# Side-chain swaps in a nanobody against a RelE/ParE family toxin

Our target is a type II toxin-antitoxin system RelE/ParE family toxin from a Deltaproteobacteria bacterium.

Target sequence: MKDFRVEAVAQTEFEEAAVWYENQRLGLGLEFIAEVDRVLIRIAHTDRFSTAPIATIHGGVIRREFVDRFPYHVIFVETETLRRVIMIRRGSSAPARWRSRI

Starting nanobody, numbered sequentially along its chain: DVQLVESGGGLVQPGGSLRLSCAYSGSISSRTLMDWYRQAPGKERELVAGIIRDSSNGADSTNYADSVKGRFTISRDSAKNTVYLQMNSLKPEDTAVYYCNAKNILKSPNGDYWGQGTQVTVSS

Every structure and every change in binding here is predicted by computation, and none is confirmed by measurement.

Variant 1. We begin with three swaps in the binder: R to N at position 31 in CDR1, N to T at 57 in CDR2, and L to F at 106 in CDR3. Our baseline, the starting nanobody, has no reliable placement on the target, so we cannot say what its residues touch. The variant's predicted grip is looser than before. Its placement is also uncertain.

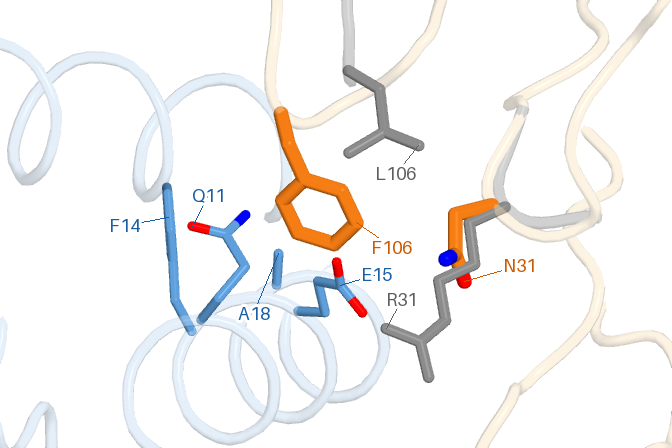
The binder's L to F at 106 and R to N at 31, with old side chains gray, new ones orange, and target Q11, F14, E15 and A18 blue. These views use one predicted model apiece and draw its polar contacts as dashes; the description keeps to bonds found in a majority of the models.

Variant 2. Back on the starting sequence, we swap L to V at position 33, in CDR1. After this swap, the binder is predicted to bind more loosely. Valine is shorter, but we have no dependable contacts to explain the result.

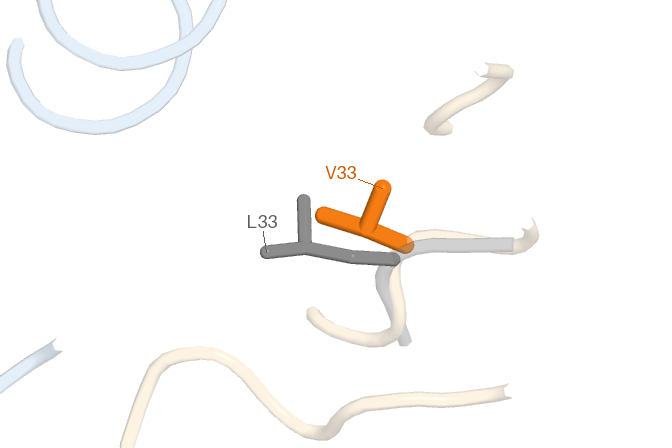
L to V at 33, with no target residue close enough to draw.

Variant 3. Next comes P to G at position 109, in CDR3. The expected effect is that binding gets weaker. Glycine may make the loop floppier, though without a settled structure that is a guess.

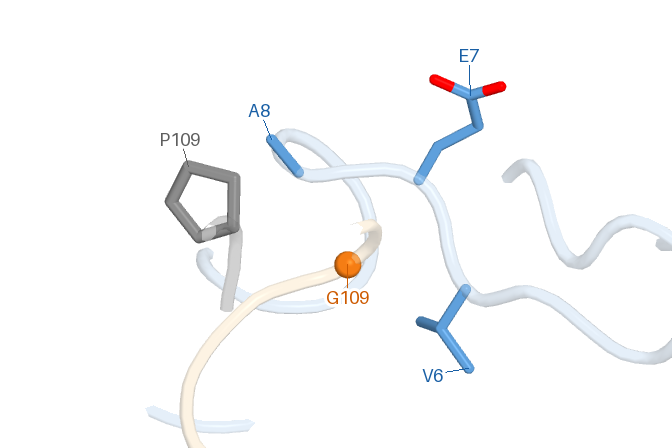
P to G at 109, with target V6, E7 and A8.

Variant 4. We combine D to E at position 54 in CDR2 with L to I at 106 and S to T at 108 in CDR3. From what the model says, this likely diminishes binding. Each swap keeps its chemical class, and no trustworthy contacts emerge.

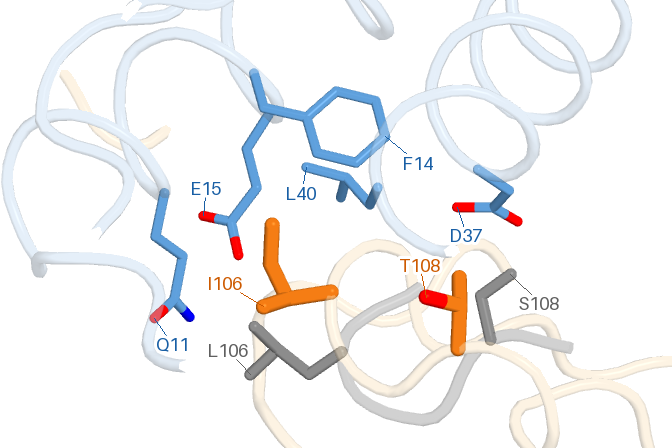
L to I at 106 and S to T at 108, with target Q11, F14 and D37.

Variant 5. Now take R to L at position 31, plus I to M at 52 and D to Y at 54 in CDR2. When you put these into the binder, predicted affinity falls. Two charges disappear, but we cannot tell what they faced.

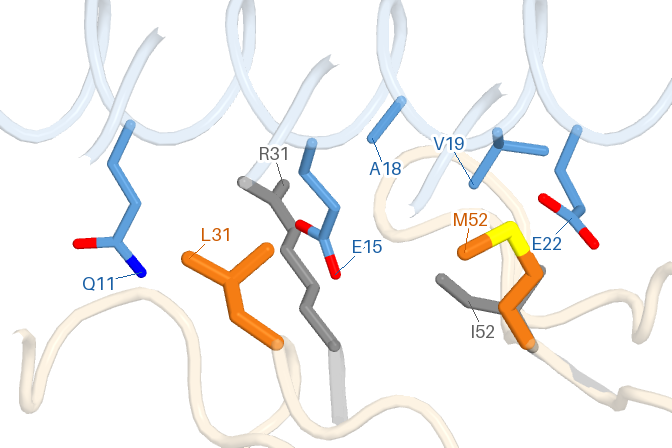
R to L at 31 and I to M at 52, with target E15, V19 and E22.

Variant 6. Here we pair S to N at position 29, in CDR1, with S to T at 108. This variant is expected to bind less tightly than the baseline. Both sites stay polar, and their contacts remain unknown.

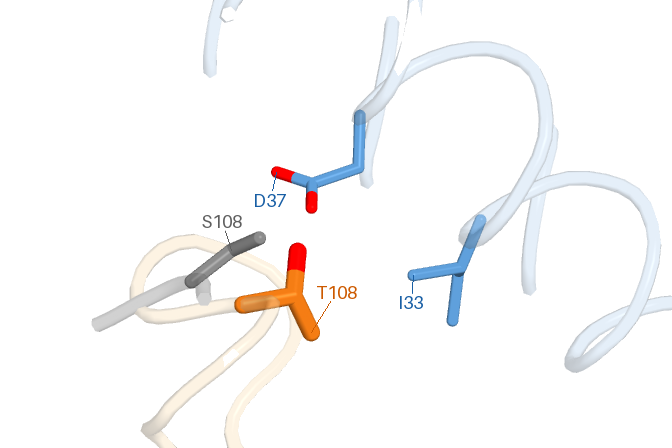
S to T at 108, with target I33 and D37.

Variant 7. We try D to Y at position 54 with I to E at 105, in CDR3. The modelled grip is looser than before. A negative charge moves between loops, with no firm placement to show why that matters.

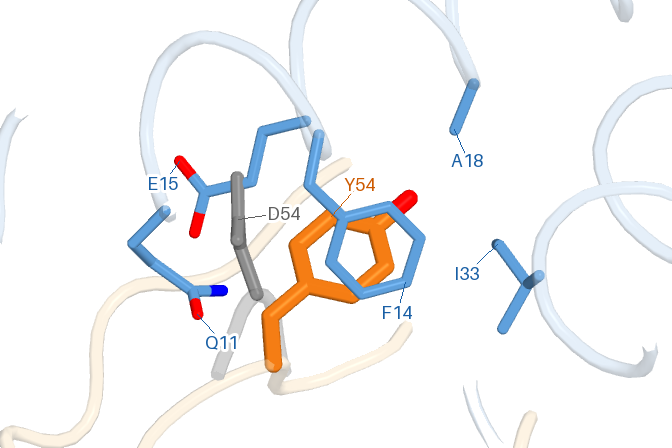
D to Y at 54, with target F14, E15 and A18.

Variant 8. This one carries R to N at position 31, I to V at 52 and S to A at 108. After these swaps, the binder is expected to hold on more loosely. All three side chains shrink, and we cannot separate their effects.

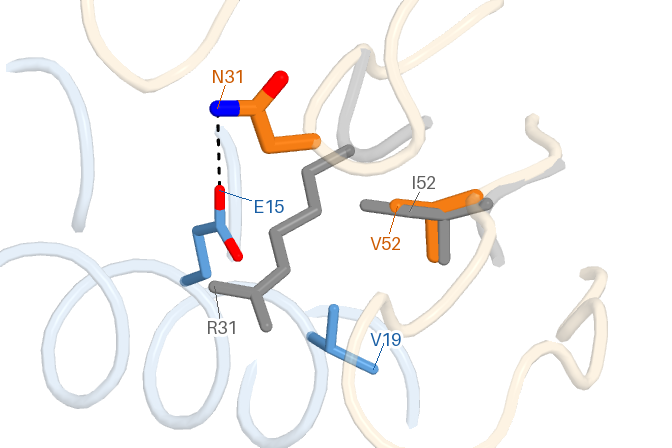
R to N at 31 and I to V at 52, with target E15 and V19.

Variant 9. We swap S to Y at position 108 alone. The predicted effect is that binding gets weaker. The ring adds bulk to CDR3, but where the binder sits is still unclear.

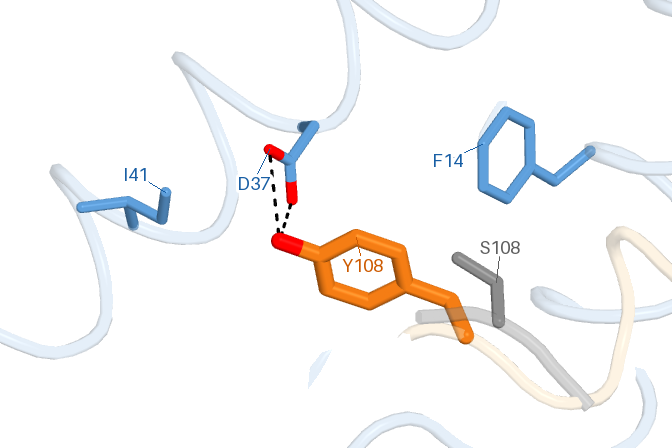
S to Y at 108, with target F14, D37 and I41.

Variant 10. We make two CDR3 swaps, K to R at position 103 and L to F at 106. According to the model, the pair likely enhances binding, and it becomes our baseline. Now we have a credible placement: R103 rests against target L30, while F106 meets target V6 on a strand and Q11 and F14 on a helix. The ring plausibly suits this largely nonpolar patch. But F106 also appears in variant 1, and R103 is never introduced alone, so neither gets sole credit.

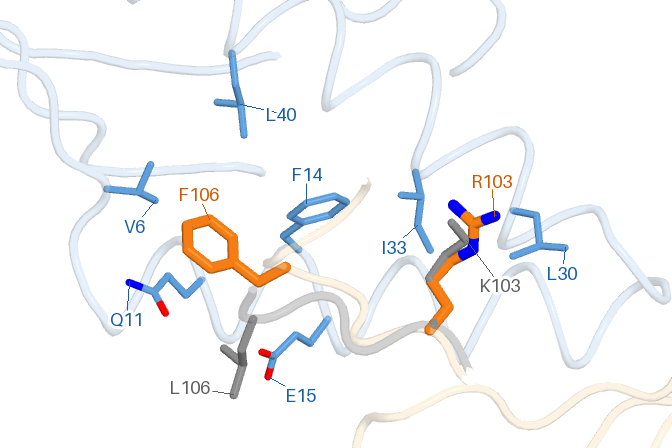
L to F at 106 and K to R at 103, with target V6, Q11, F14 and L30.

Variant 11. We swap I to T at position 105, where isoleucine touches target F14, E15, A18 and I33. When you put threonine in, predicted affinity rises, and we carry it forward. T105 keeps only target F14 and I33. However, binder L47 reaches target L30, R103 reaches target I33, and F106 trades its contact with target F14 for a backbone hydrogen bond to Q11. Perhaps the smaller residue lets its neighbours settle differently.

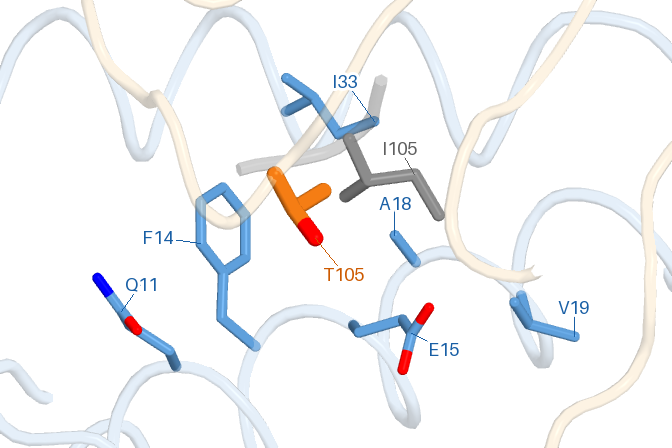
I to T at 105, with target F14, E15, A18 and I33.

Variant 12. We swap D to T at position 35 in CDR1, and I to T at 52 and S to Q at 55 in CDR2. D35 sits near target E22, I52 lies against target V19 and E22, and S55 has no lasting contact. This variant is predicted to bind more tightly than the baseline, and replaces it. T52 hydrogen-bonds to target N23, T35 and Q55 only graze the surface, and binder R31 gains a salt bridge to target E16. Relieving the repulsion between two acids may help, as may the new polar bonds.

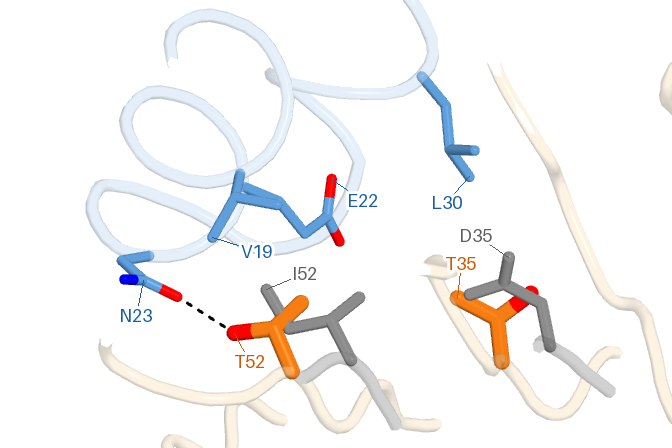
I to T at 52 and D to T at 35, with target V19, E22 and N23.

Variant 13. We try T to I at position 52, R to K at 103 and T to I at 105. In this baseline, T52 bonds to target N23, R103 forms a salt bridge with target D37, and T105 hydrogen-bonds to target Q11. The computed grip is looser than before. All three replacements still touch the target, but those polar links vanish, which may explain the decline. Notice that lysine keeps the charge without keeping the bridge.

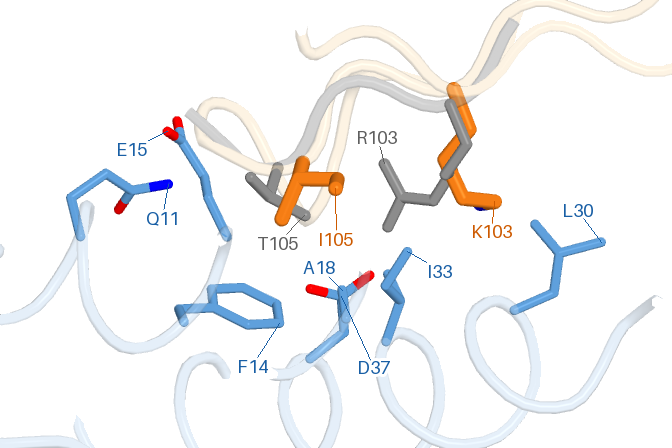
T to I at 105 and R to K at 103, with target Q11, F14 and D37.

Variant 14. Next are L to N at position 33 and Q to R at 55. L33 nestles against target V19, E22, G29 and L30, while Q55 brushes target E16 and V19. After these swaps, the binder is predicted to bind far more loosely. It no longer has a reliable placement. A polar amide may be costly where leucine was packed, although the arginine could contribute too.

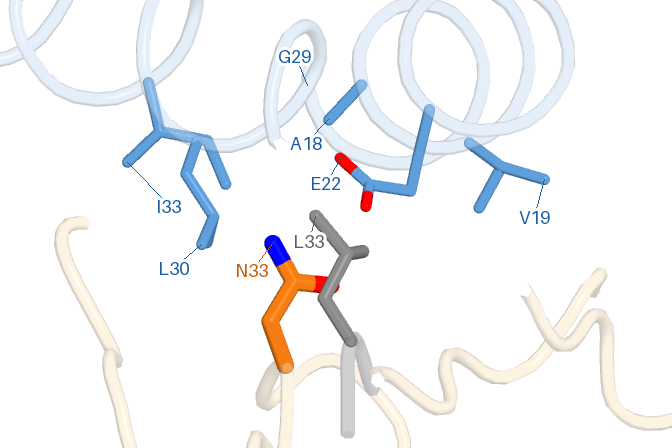
L to N at 33, with target V19, E22, G29 and L30.

Variant 15. We swap F to L at position 106 and P to K at 109. F106 currently touches target Q11, and P109 touches target D37 and I41. Predicted binding gets neither stronger nor weaker, so the baseline stays. L106 contacts target Q11 and F14, K109 finds no steady partner, and binder S108 loses its hydrogen bond to target D37. Leucine may be an adequate nonpolar substitute here, or gains and losses may cancel.

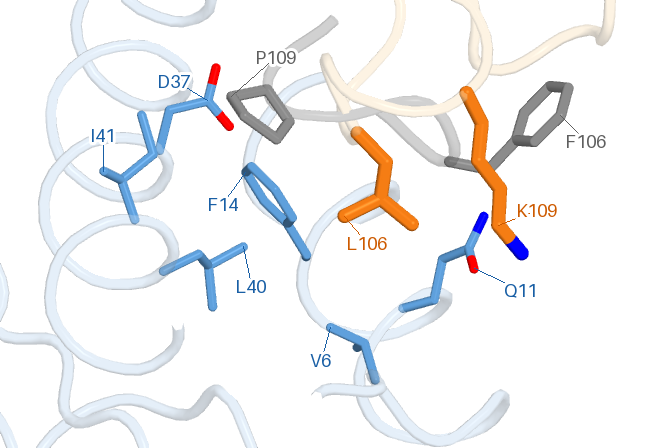
F to L at 106 and P to K at 109, with target Q11, F14, D37 and I41.

Variant 16. We combine L to I at position 33, N to H at 104 in CDR3, and T to I at 105. L33 lies against target V19, E22, G29 and L30, N104 has no stable contact, and T105 bonds to target Q11. From what the model says, this likely enhances binding, so we keep all three. Binder I33 touches target E22 and L30, H104 has no regular partner, and I105 covers target F14, E15, A18 and I33. F106 also regains target V6 and F14. Nonpolar packing may outweigh the lost hydrogen bonds, but variant 11 favors threonine at 105, so either context matters or the other swaps compensate.

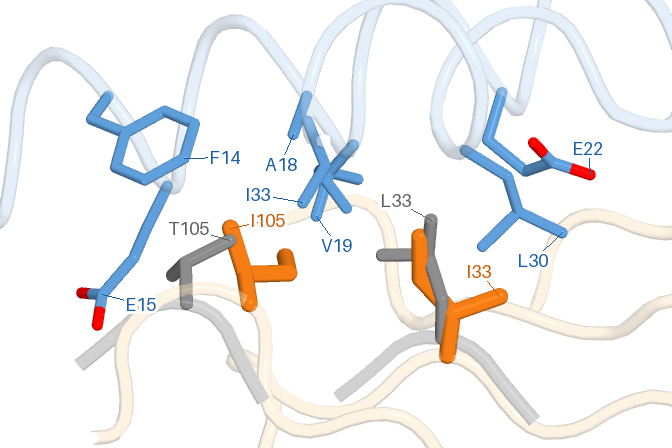
T to I at 105 and L to I at 33, with target F14, A18, E22 and L30.

Variant 17. Now we make I to L at position 33, G to F at 50 in CDR2, and I to N at 105. Both isoleucines have the contacts we just saw, and G50 skims target L26. When you put these in, predicted affinity falls sharply. The binder shifts: F50 meets target E22, L33 only grazes target I33, N105 has no lasting contact, and T52 loses its bond to target N23. The ring may crowd the interface, and asparagine may suit the nonpolar patch poorly.

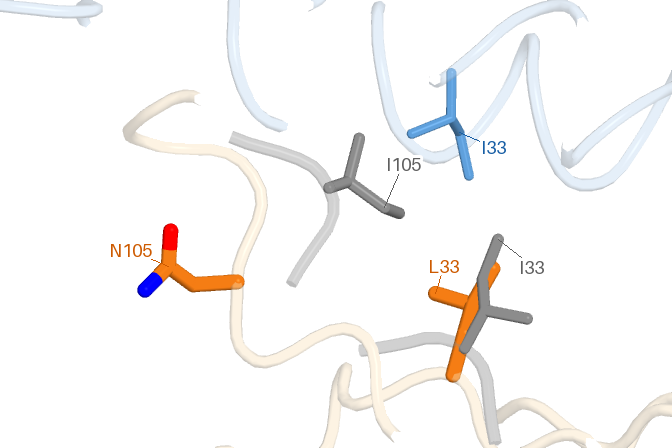
I to N at 105 and I to L at binder position 33, with the target's I33.

Variant 18. We swap S to D at position 30, in CDR1, and T to Y at 52. S30 lightly touches target V19, while T52 contacts target E22 and bonds to N23. This variant is expected to bind more tightly than the baseline, and we adopt it. Y52 spreads over target V19, E22 and N23, still hydrogen-bonding to N23. Binder D54 gains a bond to that asparagine as binder S61 loses one, and F106 reaches target L40. Tyrosine's combination of ring and hydroxyl is a plausible cause, though D30, with no steady contact, could act indirectly.

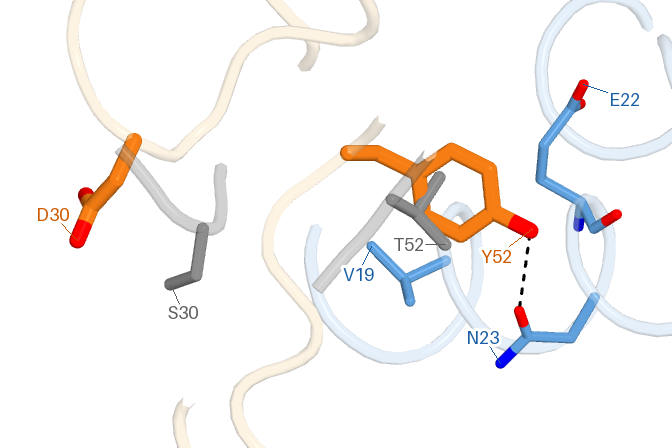
T to Y at 52 and S to D at 30, with target V19, E22 and N23.

Variant 19. We try Y to I at position 52 and R to K at 103. Y52 covers target V19, E22 and N23, and R103 lies along target L30 and I33 while bridging to D37. The predicted grip is looser than before. I52 keeps only target V19, D54 loses its bond to target N23, and K103 retains the packing without the salt bridge. As in variant 13, missing polar links probably matter, but the swaps again come together.

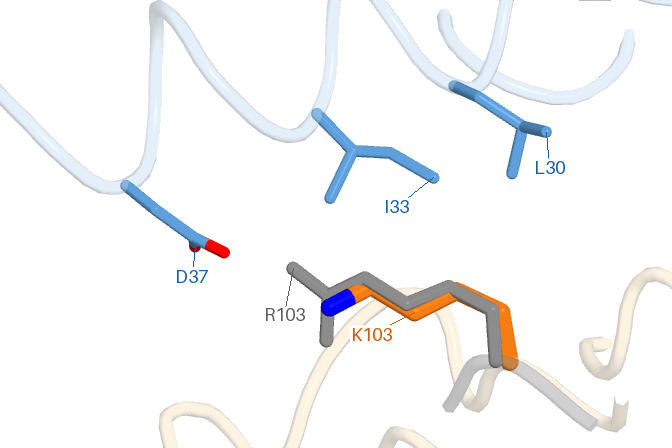
R to K at 103, with target L30, I33 and D37.

The best design overall is therefore variant 18, with a confidently modelled interface and predicted binding far stronger than at the start. It carries D30, I33, T35, Y52, Q55, R103, H104 and F106, with position 105 back at isoleucine.

Final sequence: DVQLVESGGGLVQPGGSLRLSCAYSGSISDRTIMTWYRQAPGKERELVAGIYRDQSNGADSTNYADSVKGRFTISRDSAKNTVYLQMNSLKPEDTAVYYCNARHIFKSPNGDYWGQGTQVTVSS

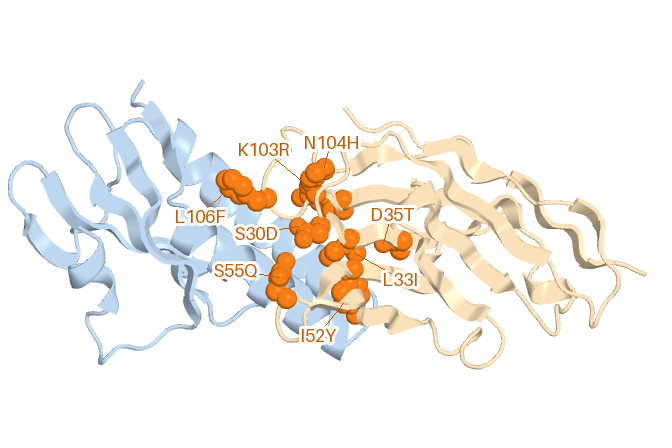
The whole final complex, with the target pale blue, the binder pale orange, and side chains that differ from the start as orange spheres.

So what does this target want? In CDR3, the predictions favor arginine at 103, lying along target L30 and I33 and pairing with D37. They favor isoleucine or threonine at 105 against target F14 and I33, and a large nonpolar residue at 106, where phenylalanine reaches target V6, Q11, F14 and L40, and leucine may also serve. In CDR2, they favor a residue at 52 that both packs and hydrogen-bonds to target N23, especially tyrosine, supported by D54. Leucine or isoleucine at binder position 33 covers target L30, R31 ends up paired with target E15, and framework L47 and N63 rest on target L26.

Remembering that most swaps come in groups, the predictions argue against an acid at 35 beside target E22, lysine at 103, asparagine at 33 or 105, and a bulky ring at 50.